The target is an acyl-CoA thioester hydrolase from Acinetobacter.

Target sequence: MNIKSKSYPLVTMDKLRYSDTDRQGHINNALFSTFLETGRVEILYNQKIINQSNETEFVIANLTIQFISEILWPGYIETKTAIKKIGTSSIIFEQVIYQAEKQCAAAETVIVQINKSNRQPSPLTNMDIQELNKYLRES

Starting nanobody, numbered sequentially along the chain: EVQLVESGGGLVQAGESLRLSCAASGSILSPLGTGWYRQPPGKQREGVAAIYYDDFIYYAESVKGRFAISKANAKNTVYLQMNSLRPEDTAVYYCKVLKGGKEYWGQGTQVTVSS

Modelled complex:
């Protein structure tokens, strides 16, 4: 039986690099944001999910990271990504980073779609919202 | 879809060996990583060993030197050879595959090591 108390629909993986380590061999905290980004771009810039026009782009409005445990080189980490809420022009992501089933971080990111020319929020299309709904976290 | 079937669990005495198998079926081409995880009685699930697409292998400190992970690509099967078993190795052992942005878990196989 597969126990799924907090399911995340998307899992991405990053191979750790020696150059990203600090003096103690722990991955530098600045890289946690990079691992989180790997997960988000698999949704935001996947044409099978979002058919974004040339007139819009996504920007980060807020990123909050809770650092829970160190990440050790060498090896891999897994970033688990879900959508917490879909607004009119915004997407709130919730993400966790794991190394070998040890939770290393938890994060929340607010992404806003904007119009490139006037920099104002631009509504997500109904079709994009339908595809994004598939990535809502299920309890 | 990936379907995973674990086998090879059972009851053994301390110091004995077991070999677990995880056979994958369905659309199974080149997973990013395959691993073994265990849940001891009353404890959280923990990683035991993993093998990634580039043959990098991870072992938990508690099993290094006693357990060996391997794969047979032609059979879509990952093995966990467990030697010198201890009572604290008692757990349900799960296979996990990471493929296509999703993780897939087997149903688990019980390993019980008596003293």
């Amino acid at each position: 039986m597969n126990i799924k108390s907090k399911s995340y629909p998307l899992v991405t993986m990053d191979k750790l690099r020696y150059s990203d380590t600090d003096r103690q061999g722990h991955i530098n905290n600045a890289l946690f944001s990079t691992f989180l980004e790997t997960g988000r771009v698999e949704i935001l810039y996947n044409q099978k999910i979002i058919n974004q026009s040339n007139e819009t782009e996504f920007v980060i409005a807020n990123l909050t990271i809770q650092f829970i445990s160190e990440i050790l080189w060498p090896g891999y980490i897994e970033t688990k990504t879900a959508i917490k809420k879909i607004g009119t022009s915004s997407i709130i992501f919730e993400q966790v980073i794991y190394q070998a089933e040890k939770q290393c971080a938890a994060a929340e990111t607010v992404i806003v779609q904007i119009n490139k020319s006037n920099r104002q929020p631009s509504p997500l299309t109904n079709m994009d919202i339908q595809e994004l709904n598939k990535y809502l976290r299920e309890s | 879809e990936v379907q995973l079937v674990e086998s090879g669990g059972g009851l053994v005495q301390a110091g004995e060996s077991l070999r677990l198998s995880c056979a994958a079926s369905g659309s199974i081409l080149s997973p990013l990583g395959t691993g073994w995880y265990r849940q001891p009685p009353g404890k959280q699930r923990e990683g035991v060993a993993a093998i990634y697409y580039d043959d990098f292998i991870y072992y938990a400190e508690s099993v290094k030197g006693r357990f060996a992970i391997s794969k047979a690509n032609a059979k879509n099967t990952v093995y966990l050879q467990m030697n010198s078993l201890r009572p604290e190795d008692t757990a349900v052992y799960y296979c996990k595959v990471l493929k296509g942005g999703k993780e897939y878990w087997g149903q688990g196989t019980q390993v019980t090591v008596s003293s």

All structures and outcomes here are computed predictions, untested by experiment.

Q: If a mutant with binder changes L32M and E103V were built, would it bind better than the starting design?

A: Probably not; it is predicted to fall far short. Originally, L32 in CDR1 rests against target M13, while E103 in CDR3 touches target V11 and forms a salt bridge with target K80. The mutant has no reliable pose, and neither change can be blamed alone. The starting design remains the current lead.

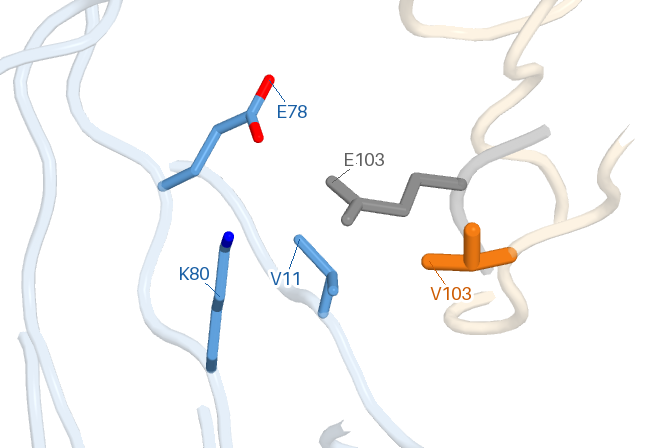
E103V near target V11, E78 and K80, with the old side chain gray, the new one orange and target residues blue. Throughout, dashed lines are the polar contacts of just the one model drawn; the discussion ignores those that don't recur across predictions.

Q: Is the binder pair Y52S and Y53R beneficial, detrimental or neutral?

A: Strongly detrimental, by prediction. Both CDR2 tyrosines lie against target M13 and Y76, and the mutant cannot be placed with confidence. A small serine and a charged arginine may be poor substitutes for rings on this largely nonpolar patch.

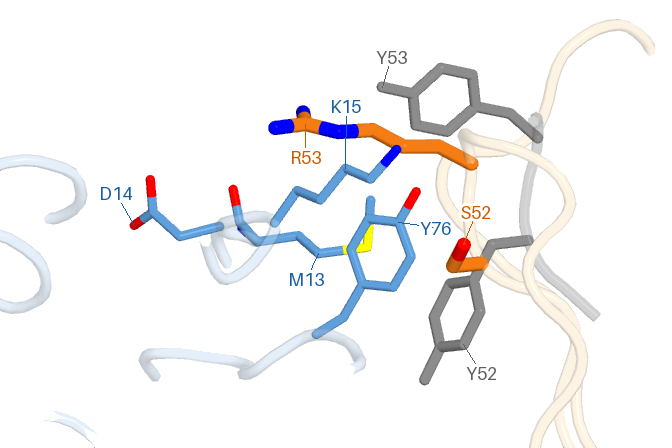
Y52S and Y53R, overlaid on the earlier pose, with target M13, D14, K15 and Y76.

Q: Suppose the binder carried Y52F and D54Y. Would it bind more poorly?

A: Yes, it is expected to bind much more poorly. D54 forms a salt bridge with target K15 and a hydrogen bond with target Y76. Tyrosine cannot supply that charge, whereas Y52F keeps the ring that meets target M13 and Y76. That makes D54Y the likelier culprit, though no dependable pose emerges to confirm it.

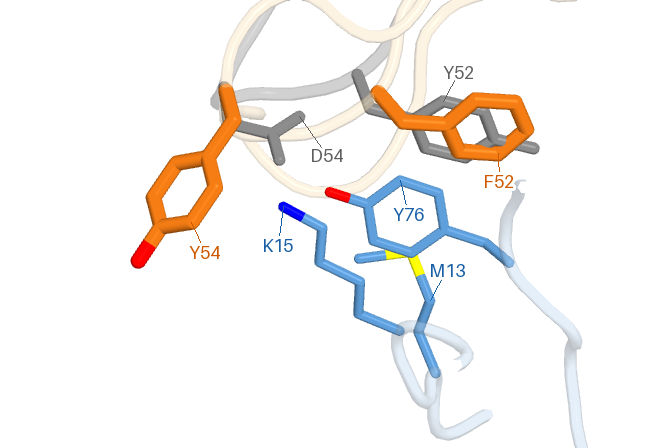
Y52F and D54Y, overlaid on the earlier pose, with target M13, K15 and Y76.

Q: Which way does the binder change K96F shift affinity?

A: Downward; predicted affinity drops sharply. K96 in CDR3 forms salt bridges with target E78 and E101. Phenylalanine offers those acids no opposite charge, which may be why the mutant finds no convincing pose.

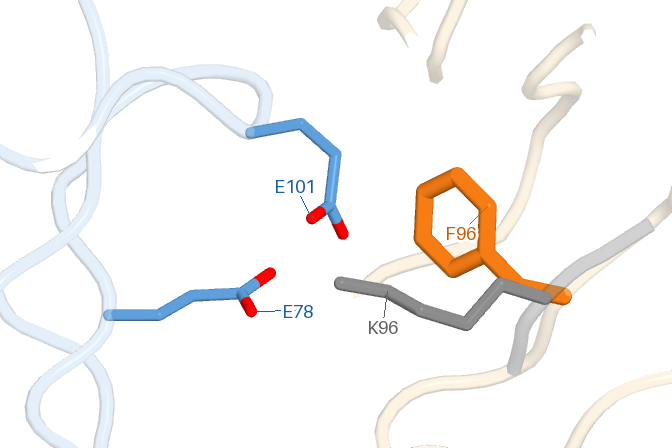
K96F, overlaid on the earlier pose, with target E78 and E101.

Q: Would a binder built with K96L beat the current lead?

A: Probably not; it is predicted to trail far behind. Leucine also gives up the salt bridges to target E78 and E101, and the pose is again uncertain. Since an aliphatic chain fails just as a ring does, the missing charge looks like the shared problem.

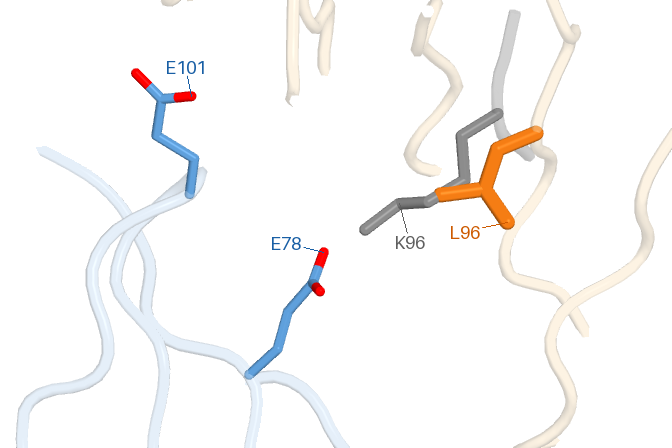
K96L beside target E78 and E101.

Q: Which label fits the binder change L98T: beneficial, detrimental or neutral?

A: Detrimental, in the prediction. L98 in CDR3 nestles against target V11, M13 and E78. Threonine is shorter and more polar, so it probably covers the valine and methionine less well, though its placement is too uncertain to tell.

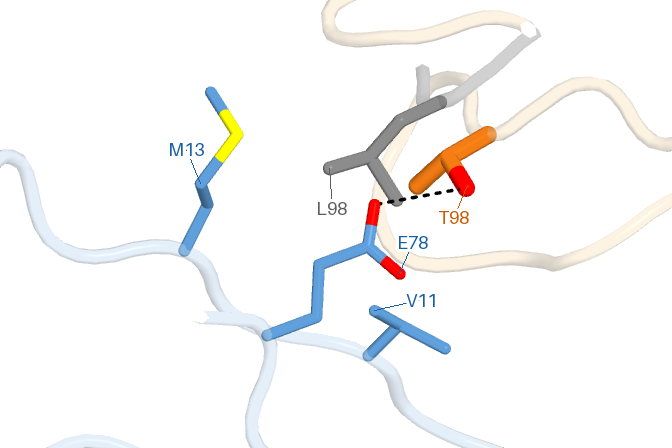
L98T among target V11, M13 and E78.

Q: With D54G in place, would the nanobody become a poorer binder?

A: Yes, it is predicted to be a far poorer one. Glycine removes the side chain that engages target K15 and Y76, and no trustworthy pose remains. This single change suggests that the aspartate matters in its own right, although extra loop flexibility could contribute.

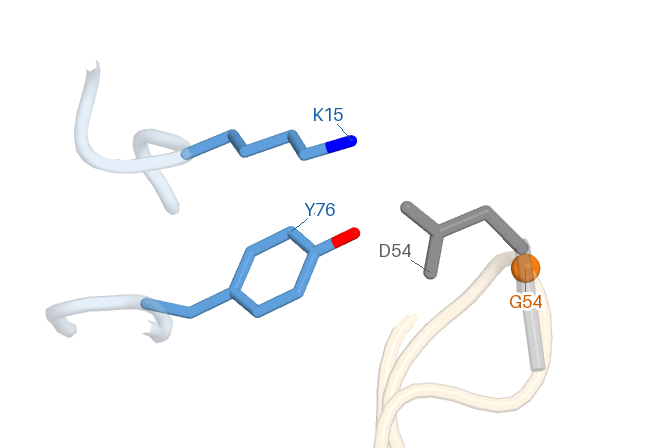
D54G next to target K15 and Y76.

Q: In which direction should the binder change E103S move affinity?

A: Downward; affinity is expected to drop. Serine loses the salt bridge to target K80 and only grazes target V11. The original glutamate sits close to the like charges of target E78 and E101, but its favorable contacts apparently outweigh that repulsion.

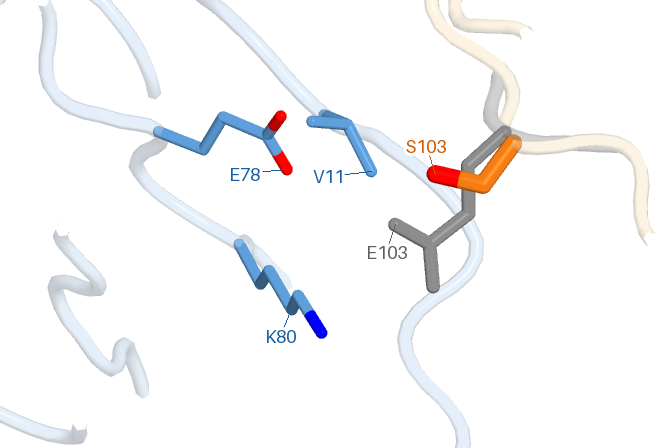
E103S with target V11, E78 and K80.

Q: If the binder were made with Y58K, would it outdo the current lead?

A: Probably not; its computed binding is far worse. Y58 in CDR2 leans on target A100, and the lysine mutant has no well-defined pose. A flat ring may suit that small nonpolar surface better than a flexible, charged chain does.

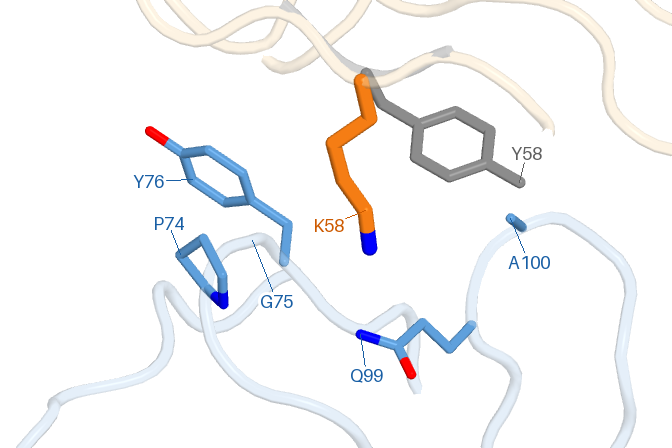
Y58K, overlaid on the earlier pose, with target P74, G75, Y76, Q99 and A100.

Q: Taken together, are the binder changes Y53G and G101H beneficial, detrimental or neutral?

A: Detrimental, as modelled. Binder position 53 loses its packing against target M13 and scarcely reaches target Y76. Its neighbor D54 loses both the salt bridge to target K15 and the hydrogen bond to target Y76.

There are gains too. Binder H101 keeps the backbone hydrogen bond to target V11, touches target V11, T12 and E42, and hydrogen bonds to that glutamate. Binder Y52 adds packing and a hydrogen bond with target E78. The losses seem to outweigh these gains, and the starting design stays the current lead.

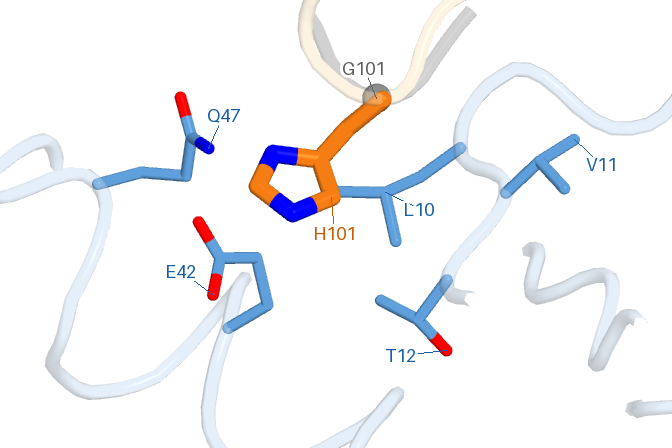
G101H with target L10, V11, T12, E42 and Q47.

Q: Suppose the binder carried G101H alone. Would it bind more poorly?

A: No, it is predicted to bind better. Glycine at this CDR3 position offers only a backbone hydrogen bond to target V11. Histidine keeps it and adds packing against target L10, V11, T12 and E42, plausibly filling unused space. This also points to Y53G as the harmful half of the previous pair. The G101H mutant becomes the current lead.

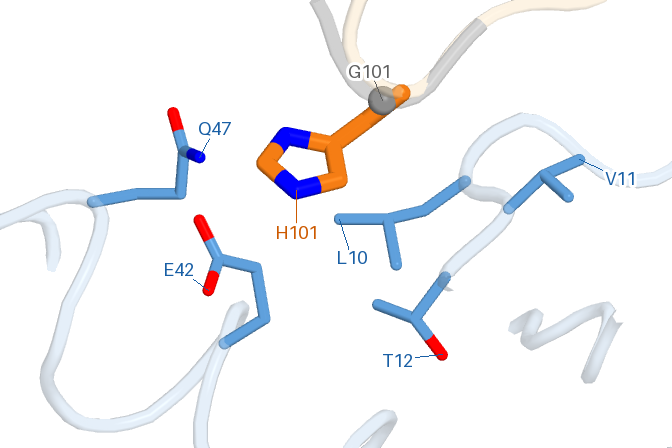
G101H alone, near target L10, V11, T12, E42 and Q47.

Q: With G101H carried forward, which way does the binder change K96N shift affinity?

A: Downward; computed affinity falls. In the current lead, K96 forms a salt bridge with target E78 while lying near the like charge of target K80. Asparagine makes no lasting contact with the target, so polarity seems insufficient without lysine's reach and charge.

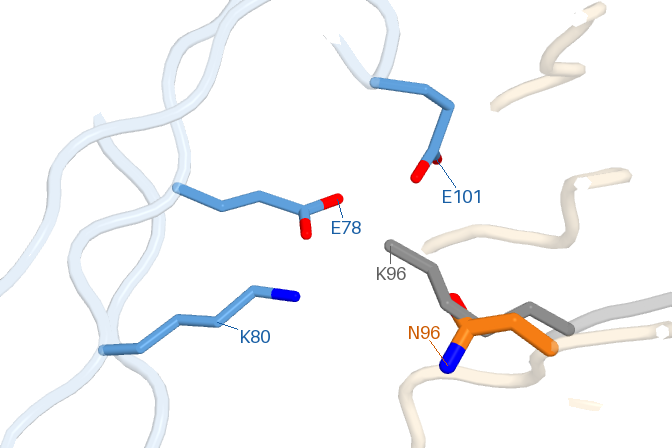
K96N near target E78, K80 and E101.

Q: Would a binder built with G33L and F56M beat the current lead?

A: Most likely, yes; predicted binding improves. In CDR1, G33 has no consistent target contact, and leucine just brushes target E78. In CDR2, F56 lies against target P74, G75 and Y76, while methionine keeps only Y76. Binder L98 also loses its contact with target E78. These contacts do not explain the gain, and neither change can take sole credit. Both join G101H in the current lead.

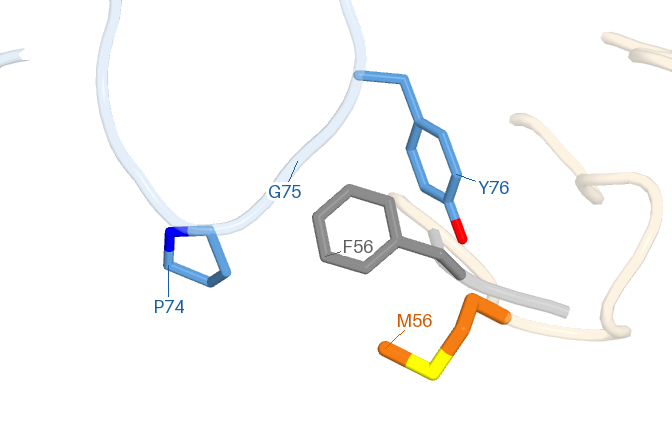
F56M beside target P74, G75 and Y76.

Q: How should the binder pair Y52R and G100F be labelled: beneficial, detrimental or neutral?

A: Detrimental, by a wide predicted margin. Y52 sits against target M13 and Y76, while G100 in CDR3 only skims target V11. Losing the tyrosine ring or crowding CDR3 could each hurt, but the mutant cannot be positioned reliably and the effects cannot be separated.

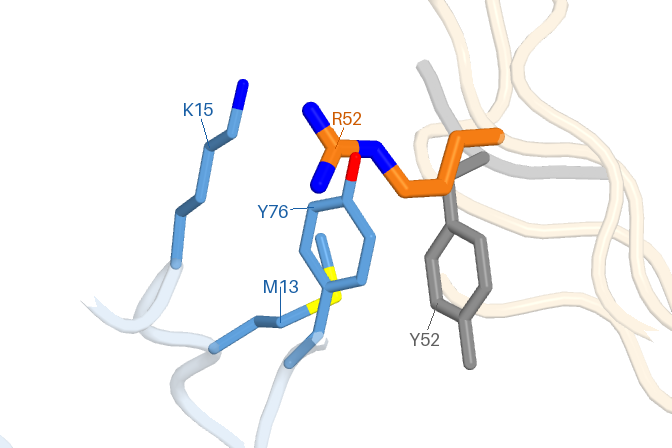
Y52R, overlaid on the earlier pose, with target M13, K15 and Y76.

Q: If the nanobody had Y58N and K96A, would it be a poorer binder?

A: Yes, a far poorer one in the prediction. N58 gives up the contact with target A100, and A96 trades the salt bridge with target E78 for a glancing touch on target M1. In the binder's framework, R45 loses its salt bridge to target E101, while Q44 gains a hydrogen bond to target K4 that apparently cannot compensate. Both changed positions are sensitive on their own, so both may contribute.

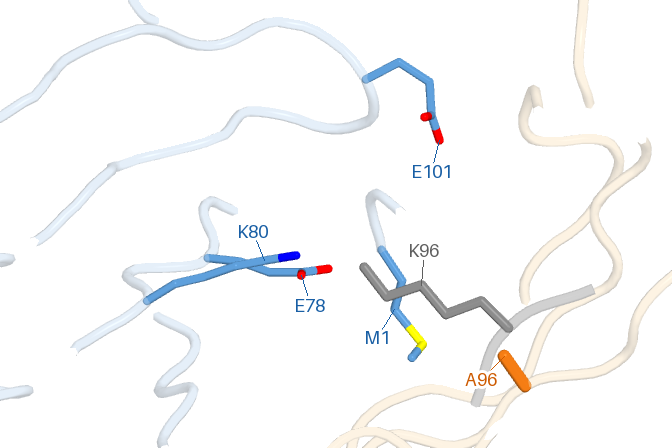
K96A with target M1, E78, K80 and E101.

The best design overall carries G33L, F56M and G101H. It is predicted to bind far better than the starting nanobody, with moderate confidence in the modelled interface.

Final sequence: EVQLVESGGGLVQAGESLRLSCAASGSILSPLLTGWYRQPPGKQREGVAAIYYDDMIYYAESVKGRFAISKANAKNTVYLQMNSLRPEDTAVYYCKVLKGHKEYWGQGTQVTVSS

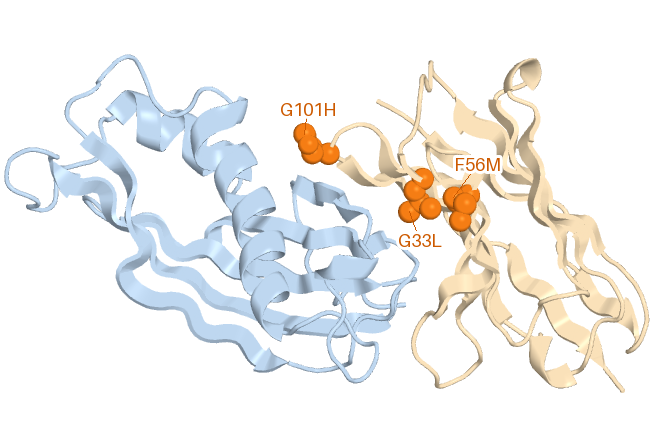
The final complex, with the target pale blue, the binder pale orange and the side chains changed by G33L, F56M and G101H as orange spheres.

For this target, the predictions favor nonpolar packing on its V11, M13 and Y76, flanked by matched charges. On the binder, that means tyrosines at 52 and 53 and leucine at 98, plus tyrosine at 58 against target A100. The preferred charges are binder D54 for target K15, binder K96 for target E78, and binder E103 for target K80. The binder's framework adds contacts around target A100 and E101, including the R45 salt bridge.

The predictions also favor histidine at binder position 101, which adds packing while preserving the backbone hydrogen bond to target V11, and binder L33 with M56 as a pair. They argue against removing the charges at binder positions 54, 96 and 103, even where a like charge sits nearby, and against swapping the packing tyrosines or L98 for small or charged side chains, as far as these have been tried.